# Minibinder design against archaeal ribosomal protein eL20

The site on archaeal large ribosomal subunit protein eL20 poses a problem of mixed chemistry. Acidic, basic and hydrophobic side chains share a surface of helices and strands, and a binder has to cover it while paying for any polar groups it buries. The starting minibinder, 77 residues long, approaches mainly with its second helix and the following loop.

Target sequence: MGQVSRKSMKAFRIVGHYPASKKKQGFTIDVVAPNEEDAQHRLFSHIGSRHRVQRRHIMIESISQIDPSTSTAPNVIHAFRDSITSTPTTSTDDSEE

Starting binder sequence: PNYSLEEQVAIGHEVFYNYGDSDFPSERARNTVQQMIVMIKYGDIKPEEVSDSLYEMNEAEARIFRRIRREMLRRIQ

Predicted complex (target, then binder):
Amino acid sequence: MGQVSRKSMKAFRIVGHYPASKKKQGFTIDVVAPNEEDAQHRLFSHIGSRHRVQRRHIMIESISQIDPSTSTAPNVIHAFRDSITSTPTTSTDDSEE
Amino acid sequence: PNYSLEEQVAIGHEVFYNYGDSDFPSERARNTVQQMIVMIKYGDIKPEEVSDSLYEMNEAEARIFRRIRREMLRRIQ
């Protein structure tokens, strides 16, 4: 089945910090999500789980939508690889995965 | 409450998007307000539990945060 218009996934680059000991620990993380709010939620889950930080204490400095092709993050590459290959019919050779 | 969670979040978006970049003293202030809406949407915090004291904000940033929070709560109730 070809791609159905349920959600349009985008790539977002989020820059921020969270408290770590006596200092702020900075981050820049690319996430895949349909919108900025979902991207923030996924970011909170990632940081909270990995660094044992309460989600309410994560500070976001900036968030922007990026072209997925400019990201080297594995999660972005993987998510948009499927989008690229999701066609119901093709008249050309499929690329390797 | 008169509104479902989805309607409450939609009201929050309306209030938030009536503010432009020049209304915020920093990107941090804007992002913190958006973060408030996100945390409410996903059930991480209730609207009445939100406070500017949870975040690293200066006085100007906290003032706009509290104004938007108050406006949201007024419209949701």

All structures and binding outcomes here are computed predictions, not measurements. Each trial makes substitutions in the parent, the best binder so far, and is compared with it.

## Helix 2 and the following loop

In trial 1, Arg28→Tyr underperforms in silico. The parent's helix 2 arginine rests against target Met59, whereas the variant cannot be placed reliably. A rigid, neutral ring may suit this strand, which also carries target Glu61, less well than a flexible cation.

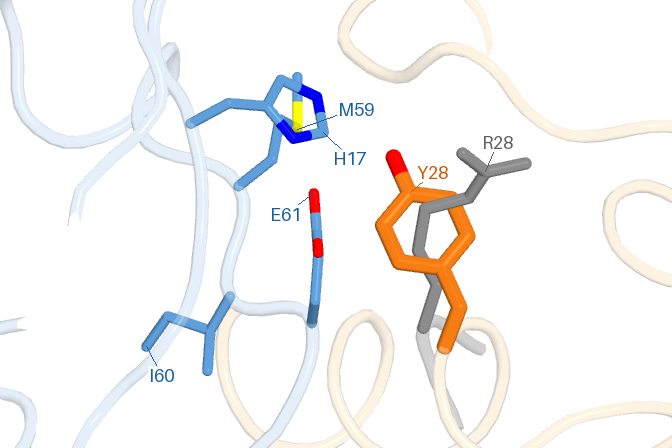
Arg28→Tyr near target Met59 and Glu61, with the old side chain gray, the new one orange and target residues blue. Only one of the repeated predictions is pictured each time, with dashes for its possible hydrogen bonds; the description keeps to bonds found in a majority of the models.

Trial 2, Gln35→Asp, is predicted to be deleterious. From helix 2, the glutamine touches target Phe44 and hydrogen-bonds to the backbone of target Arg55 and Ile58. With aspartate the binding mode is uncertain, plausibly because it is shorter and brings charge into a partly hydrophobic spot.

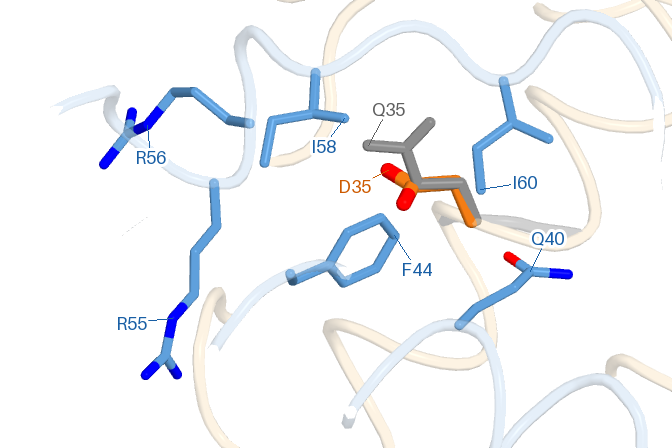
Gln35→Asp, overlaid on the parent's pose, near target Phe44, Arg55 and Ile58.

The loop substitutions of trial 3, Asp44→Pro and Glu56→Phe, together underperform in silico. They remove acids that form salt bridges with target Arg55 and Lys24, respectively, and no dependable complex emerges. Either lost charge, or proline's constraint on the loop, could be responsible.

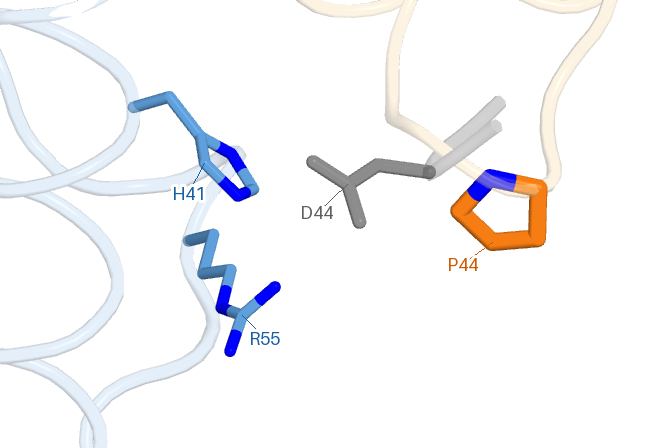
Asp44→Pro, overlaid on the parent's pose, near target His41 and Arg55.

## Helix 2 against the target's helices

Trial 4 pairs Val38→Ser with Tyr42→His, and the combination is predicted to be deleterious. In the parent, Val38 nestles among target Glu37, Gln40, His41 and Phe44, while Tyr42 leans on target His41. Both replacements are smaller and less hydrophobic, and the variant's placement is unresolved.

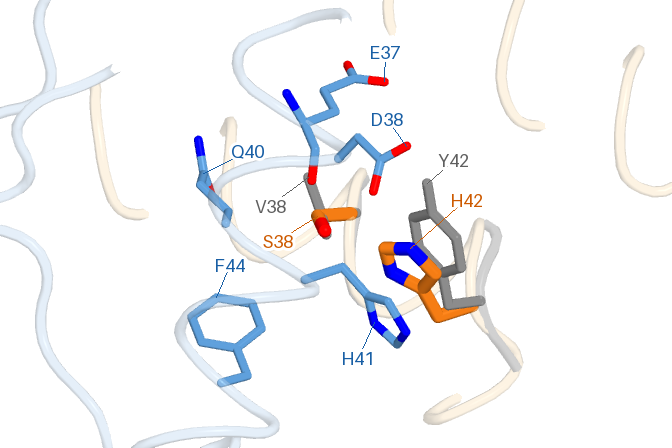
Val38→Ser and Tyr42→His, overlaid on the parent's pose, near target Gln40, His41 and Phe44.

With Glu27→Pro and Lys41→Glu, trial 5 underperforms in silico and gives no trustworthy geometry. Binder Glu27 only grazes target Glu61 and Ser62, as binder Lys41 does target Glu37. Proline might disturb helix 2, or the new glutamate might repel target Glu37; the trial cannot separate these.

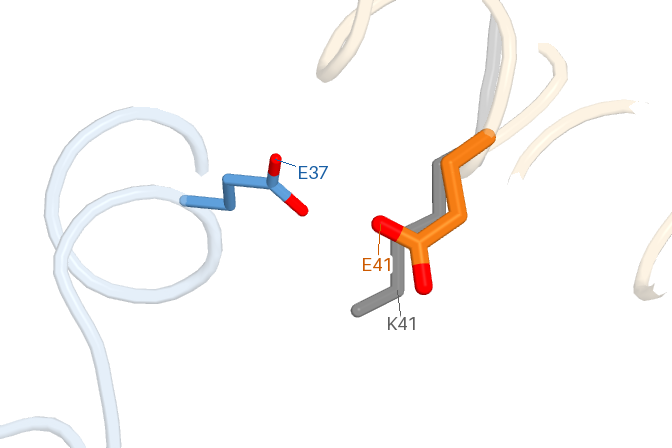
Lys41→Glu, overlaid on the parent's pose, beside target Glu37.

Tyr42→His alone, in trial 6, outperforms the parent in silico and is carried forward. Histidine lies against target His41 just as tyrosine does, and binder Asn31 loses a hydrogen bond to the backbone of target Ile60, so the contacts do not explain the gain. The result does point to Val38→Ser as the likely liability in trial 4.

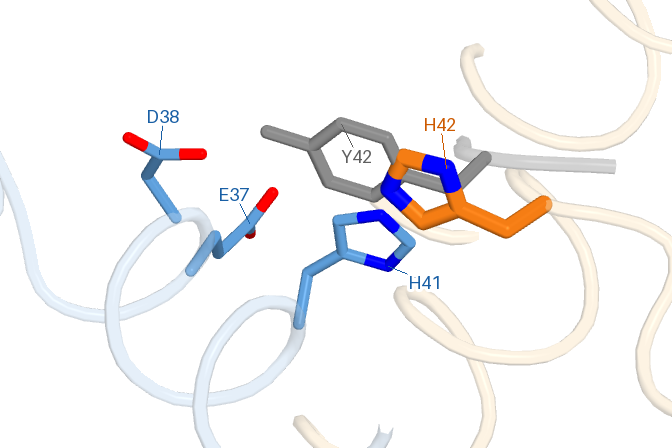
Tyr42→His near target Glu37, Asp38 and His41.

Trial 7 combines Gln34→Leu and Met39→Leu, which are predicted to be beneficial and both enter the parent. Leu34 gives up glutamine's hydrogen bond to target Gln40 but lies against target Glu36, Glu37 and Gln40. Leu39 keeps methionine's contacts with target Phe44, Arg55 and Arg56. Binder Asn31 and Gln35 also gain backbone hydrogen bonds to target Gln40. Leucine may seat the helix better by covering the nonpolar stems of polar side chains, though neither substitution can be credited alone.

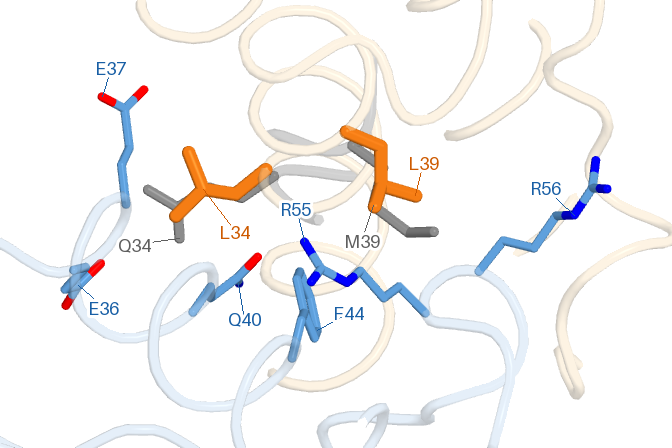
Gln34→Leu and Met39→Leu among target Glu36, Glu37, Gln40, Phe44, Arg55 and Arg56.

## The middle of helix 2

Asn31→Ile, in trial 8, is predicted to be neutral and is not kept. Isoleucine retains the backbone hydrogen bond to target Gln40 and the packing against target Ile60 and Ile63. It loses asparagine's hydrogen bond to the backbone of target Glu61 and gains contact with target Ser62. Added packing may roughly offset lost polar bonding.

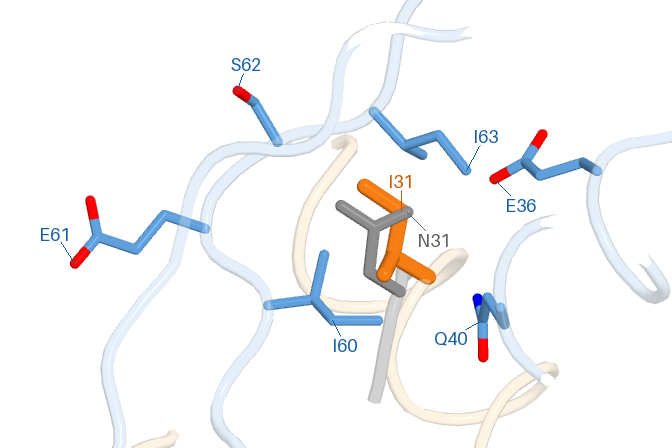
Asn31→Ile near target Gln40, Ile60, Glu61, Ser62 and Ile63.

In trial 9, Gln35→Tyr underperforms by a wide margin in silico. Glutamine's hydrogen bonds to the backbone of target Arg55 and Ile58 give way to no well-defined arrangement. Tyrosine's shape may leave its hydroxyl enclosed without a suitable partner.

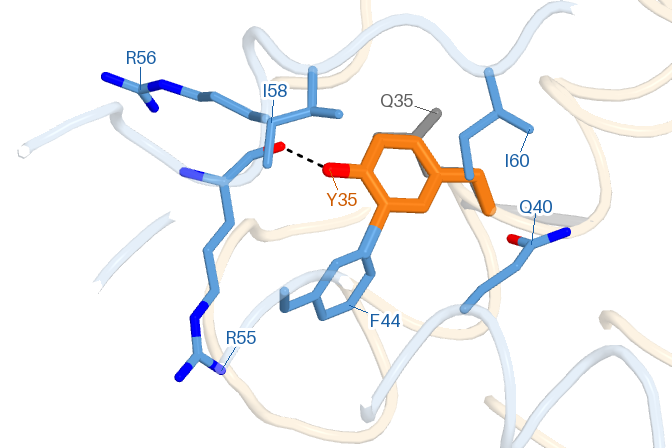
Gln35→Tyr near target Phe44, Arg55, Ile58 and Ile60.

Leu39→Arg is predicted to be strongly deleterious in trial 10. Leucine, like methionine before it, sits against target Phe44, Arg55 and Arg56, while the arginine variant has no reliable fit. Placing a positive charge beside these target arginines is probably repulsive.

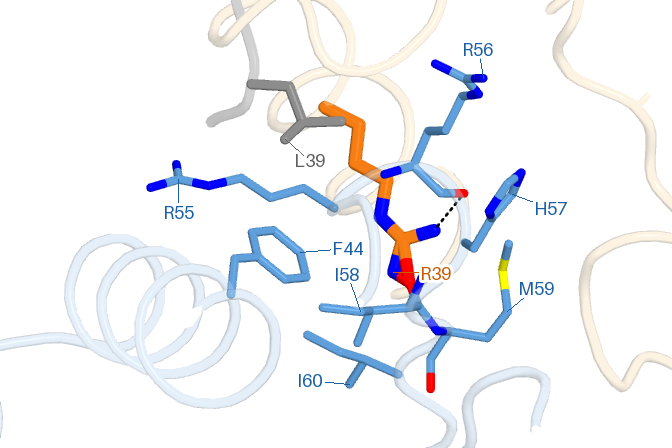
Leu39→Arg near target Phe44, Arg55 and Arg56.

Trial 11, Gln35→Trp, outperforms the parent in silico and replaces it. Tryptophan keeps the hydrogen bonds with target Gln40 and the backbone of target Arg55, but loses the one to target Ile58. Its packing extends beyond target Phe44 to Gln40, Leu43, Arg55, Ile58 and Ile60. Nearby, binder Glu27 and Asn31 gain hydrogen bonds to the backbone of target Ile63 and Ile60, respectively. Given the tyrosine result, bulk alone seems insufficient: the indole probably fills this pocket while placing an NH donor where glutamine has one.

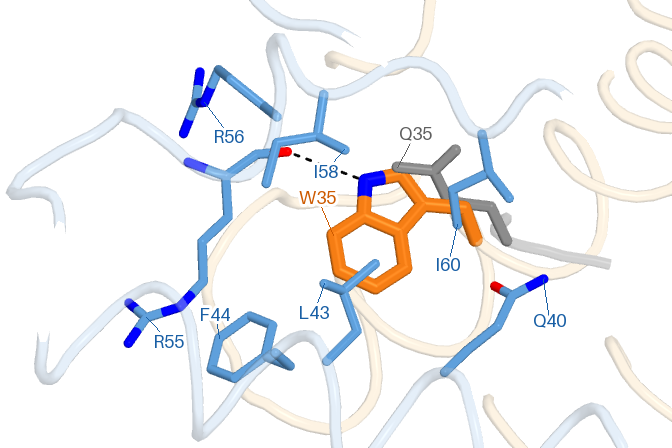
Gln35→Trp among target Gln40, Leu43, Phe44, Arg55, Ile58 and Ile60.

## Along the target's strand

Together, Asn31→Ile and Tyr55→Asn are predicted to be strongly deleterious in trial 12, and the complex is poorly defined. The parent's Asn31 hydrogen-bonds to the backbone of target Ile60, while its loop residue Tyr55 bonds to the backbone of target Arg56 and covers target Met59. Because Ile31 is tolerated in trial 8, suspicion falls on the lost tyrosine, although that comparison involves a different parent.

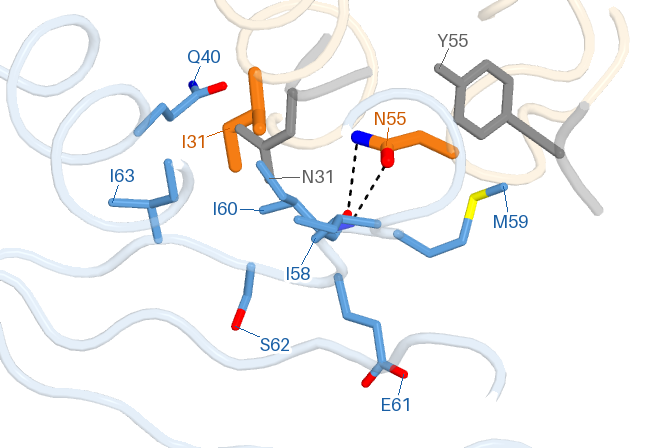
Asn31→Ile and Tyr55→Asn near target Ile58, Met59, Ile60 and Ile63.

Trial 13, Arg28→Glu, underperforms severely in silico. In this parent, the arginine lies along target Met59 and Glu61 and forms a salt bridge with the latter. The variant's position is uncertain, but charge reversal presumably turns that attraction into repulsion. The tyrosine of trial 1 also lacks the positive charge.

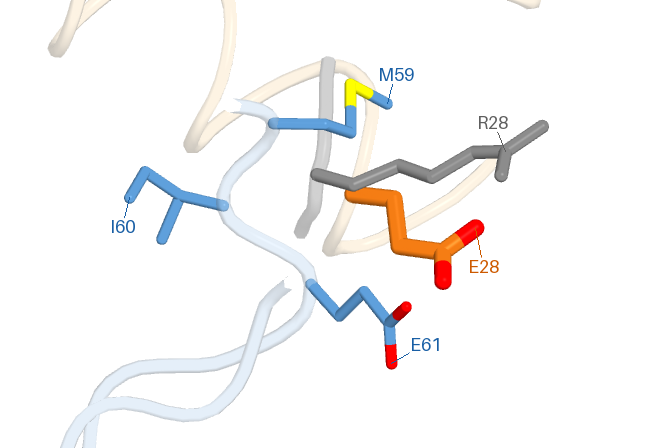
Arg28→Glu beside target Met59, Ile60 and Glu61.

For Asn31→Asp, trial 14 predicts a strongly deleterious effect, with no credible binding mode. Asparagine hydrogen-bonds to the backbone of target Ile60 and touches target Ile60 and Ile63. Since uncharged isoleucine is accepted in trial 8, the likely problem is burying a carboxylate, more than losing the amide.

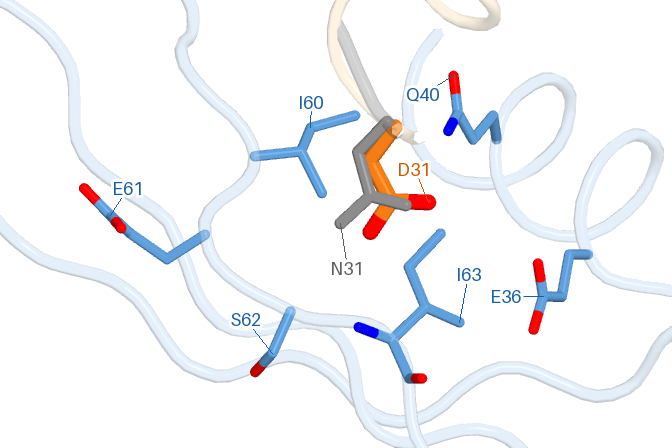
Asn31→Asp, overlaid on the parent's pose, near target Glu36, Gln40, Ile60 and Ile63.

## The histidine contact and helix 3

His42→Asn, in trial 15, underperforms markedly in silico. Asparagine still touches target Phe44 but loses histidine's hydrogen bond to target His41. Binder Lys41 also loses contact with that histidine, and binder Asn31 loses its bond to the backbone of target Ile60. Binder Asp44 gains a salt bridge with target Arg55, evidently without compensating. Histidine may offer a balance of reach and hydrogen bonding that neither asparagine nor tyrosine matches.

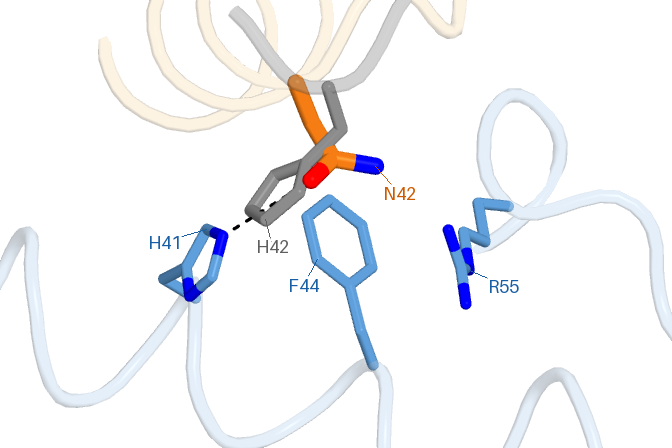
His42→Asn near target His41, Phe44 and Arg55.

In trial 16, Met72→Phe is predicted to be beneficial and is kept. Neither side chain makes a persistent target contact from this position in helix 3. Elsewhere, binder Tyr55 gains contact with target His57, and binder Asp44 loses a salt bridge with target Arg56. An effect on the binder's own packing is possible, but the contacts leave the gain unexplained.

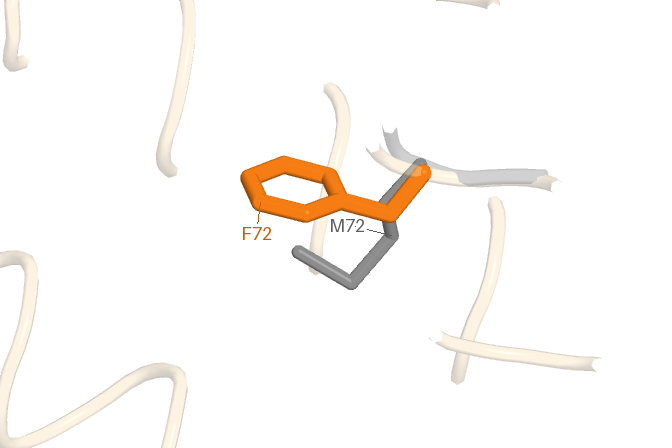
Met72→Phe, with no target residue close enough to be drawn.

## What the target asks of a binder

The best design is the product of trial 16, carrying Gln34→Leu, Gln35→Trp, Met39→Leu, Tyr42→His and Met72→Phe. It far outperforms the starting design in silico, and its interface is predicted with confidence.

Final binder sequence: PNYSLEEQVAIGHEVFYNYGDSDFPSERARNTVLWMIVLIKHGDIKPEEVSDSLYEMNEAEARIFRRIRREFLRRIQ

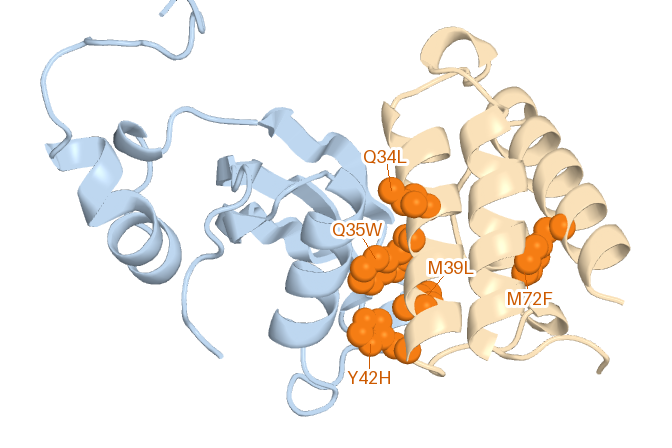
The final complex, with the target pale blue, the binder pale orange and side chains that differ from the start as orange spheres.

The predictions favor a hydrophobic face on helix 2, centered on Trp35 in the pocket lined by target Leu43, Phe44, Ile58 and Ile60. Leu34, Val38 and Leu39 surround it, though their contributions are inferred from paired substitutions and, at position 39, the poor showing of arginine.

Around that center, they favor histidine at binder position 42 facing target His41, arginine at 28 facing target Glu61, and an uncharged residue at 31 against the target's strand. More tentatively, they support keeping binder Tyr55 over target Met59, and the loop's acidic residues. Phe72 is favored despite lying away from the interface.

The predictions argue against acids at binder positions 28, 31 and 35, arginine at 39, tyrosine at 28 or 35, asparagine at 42, and probably serine at 38.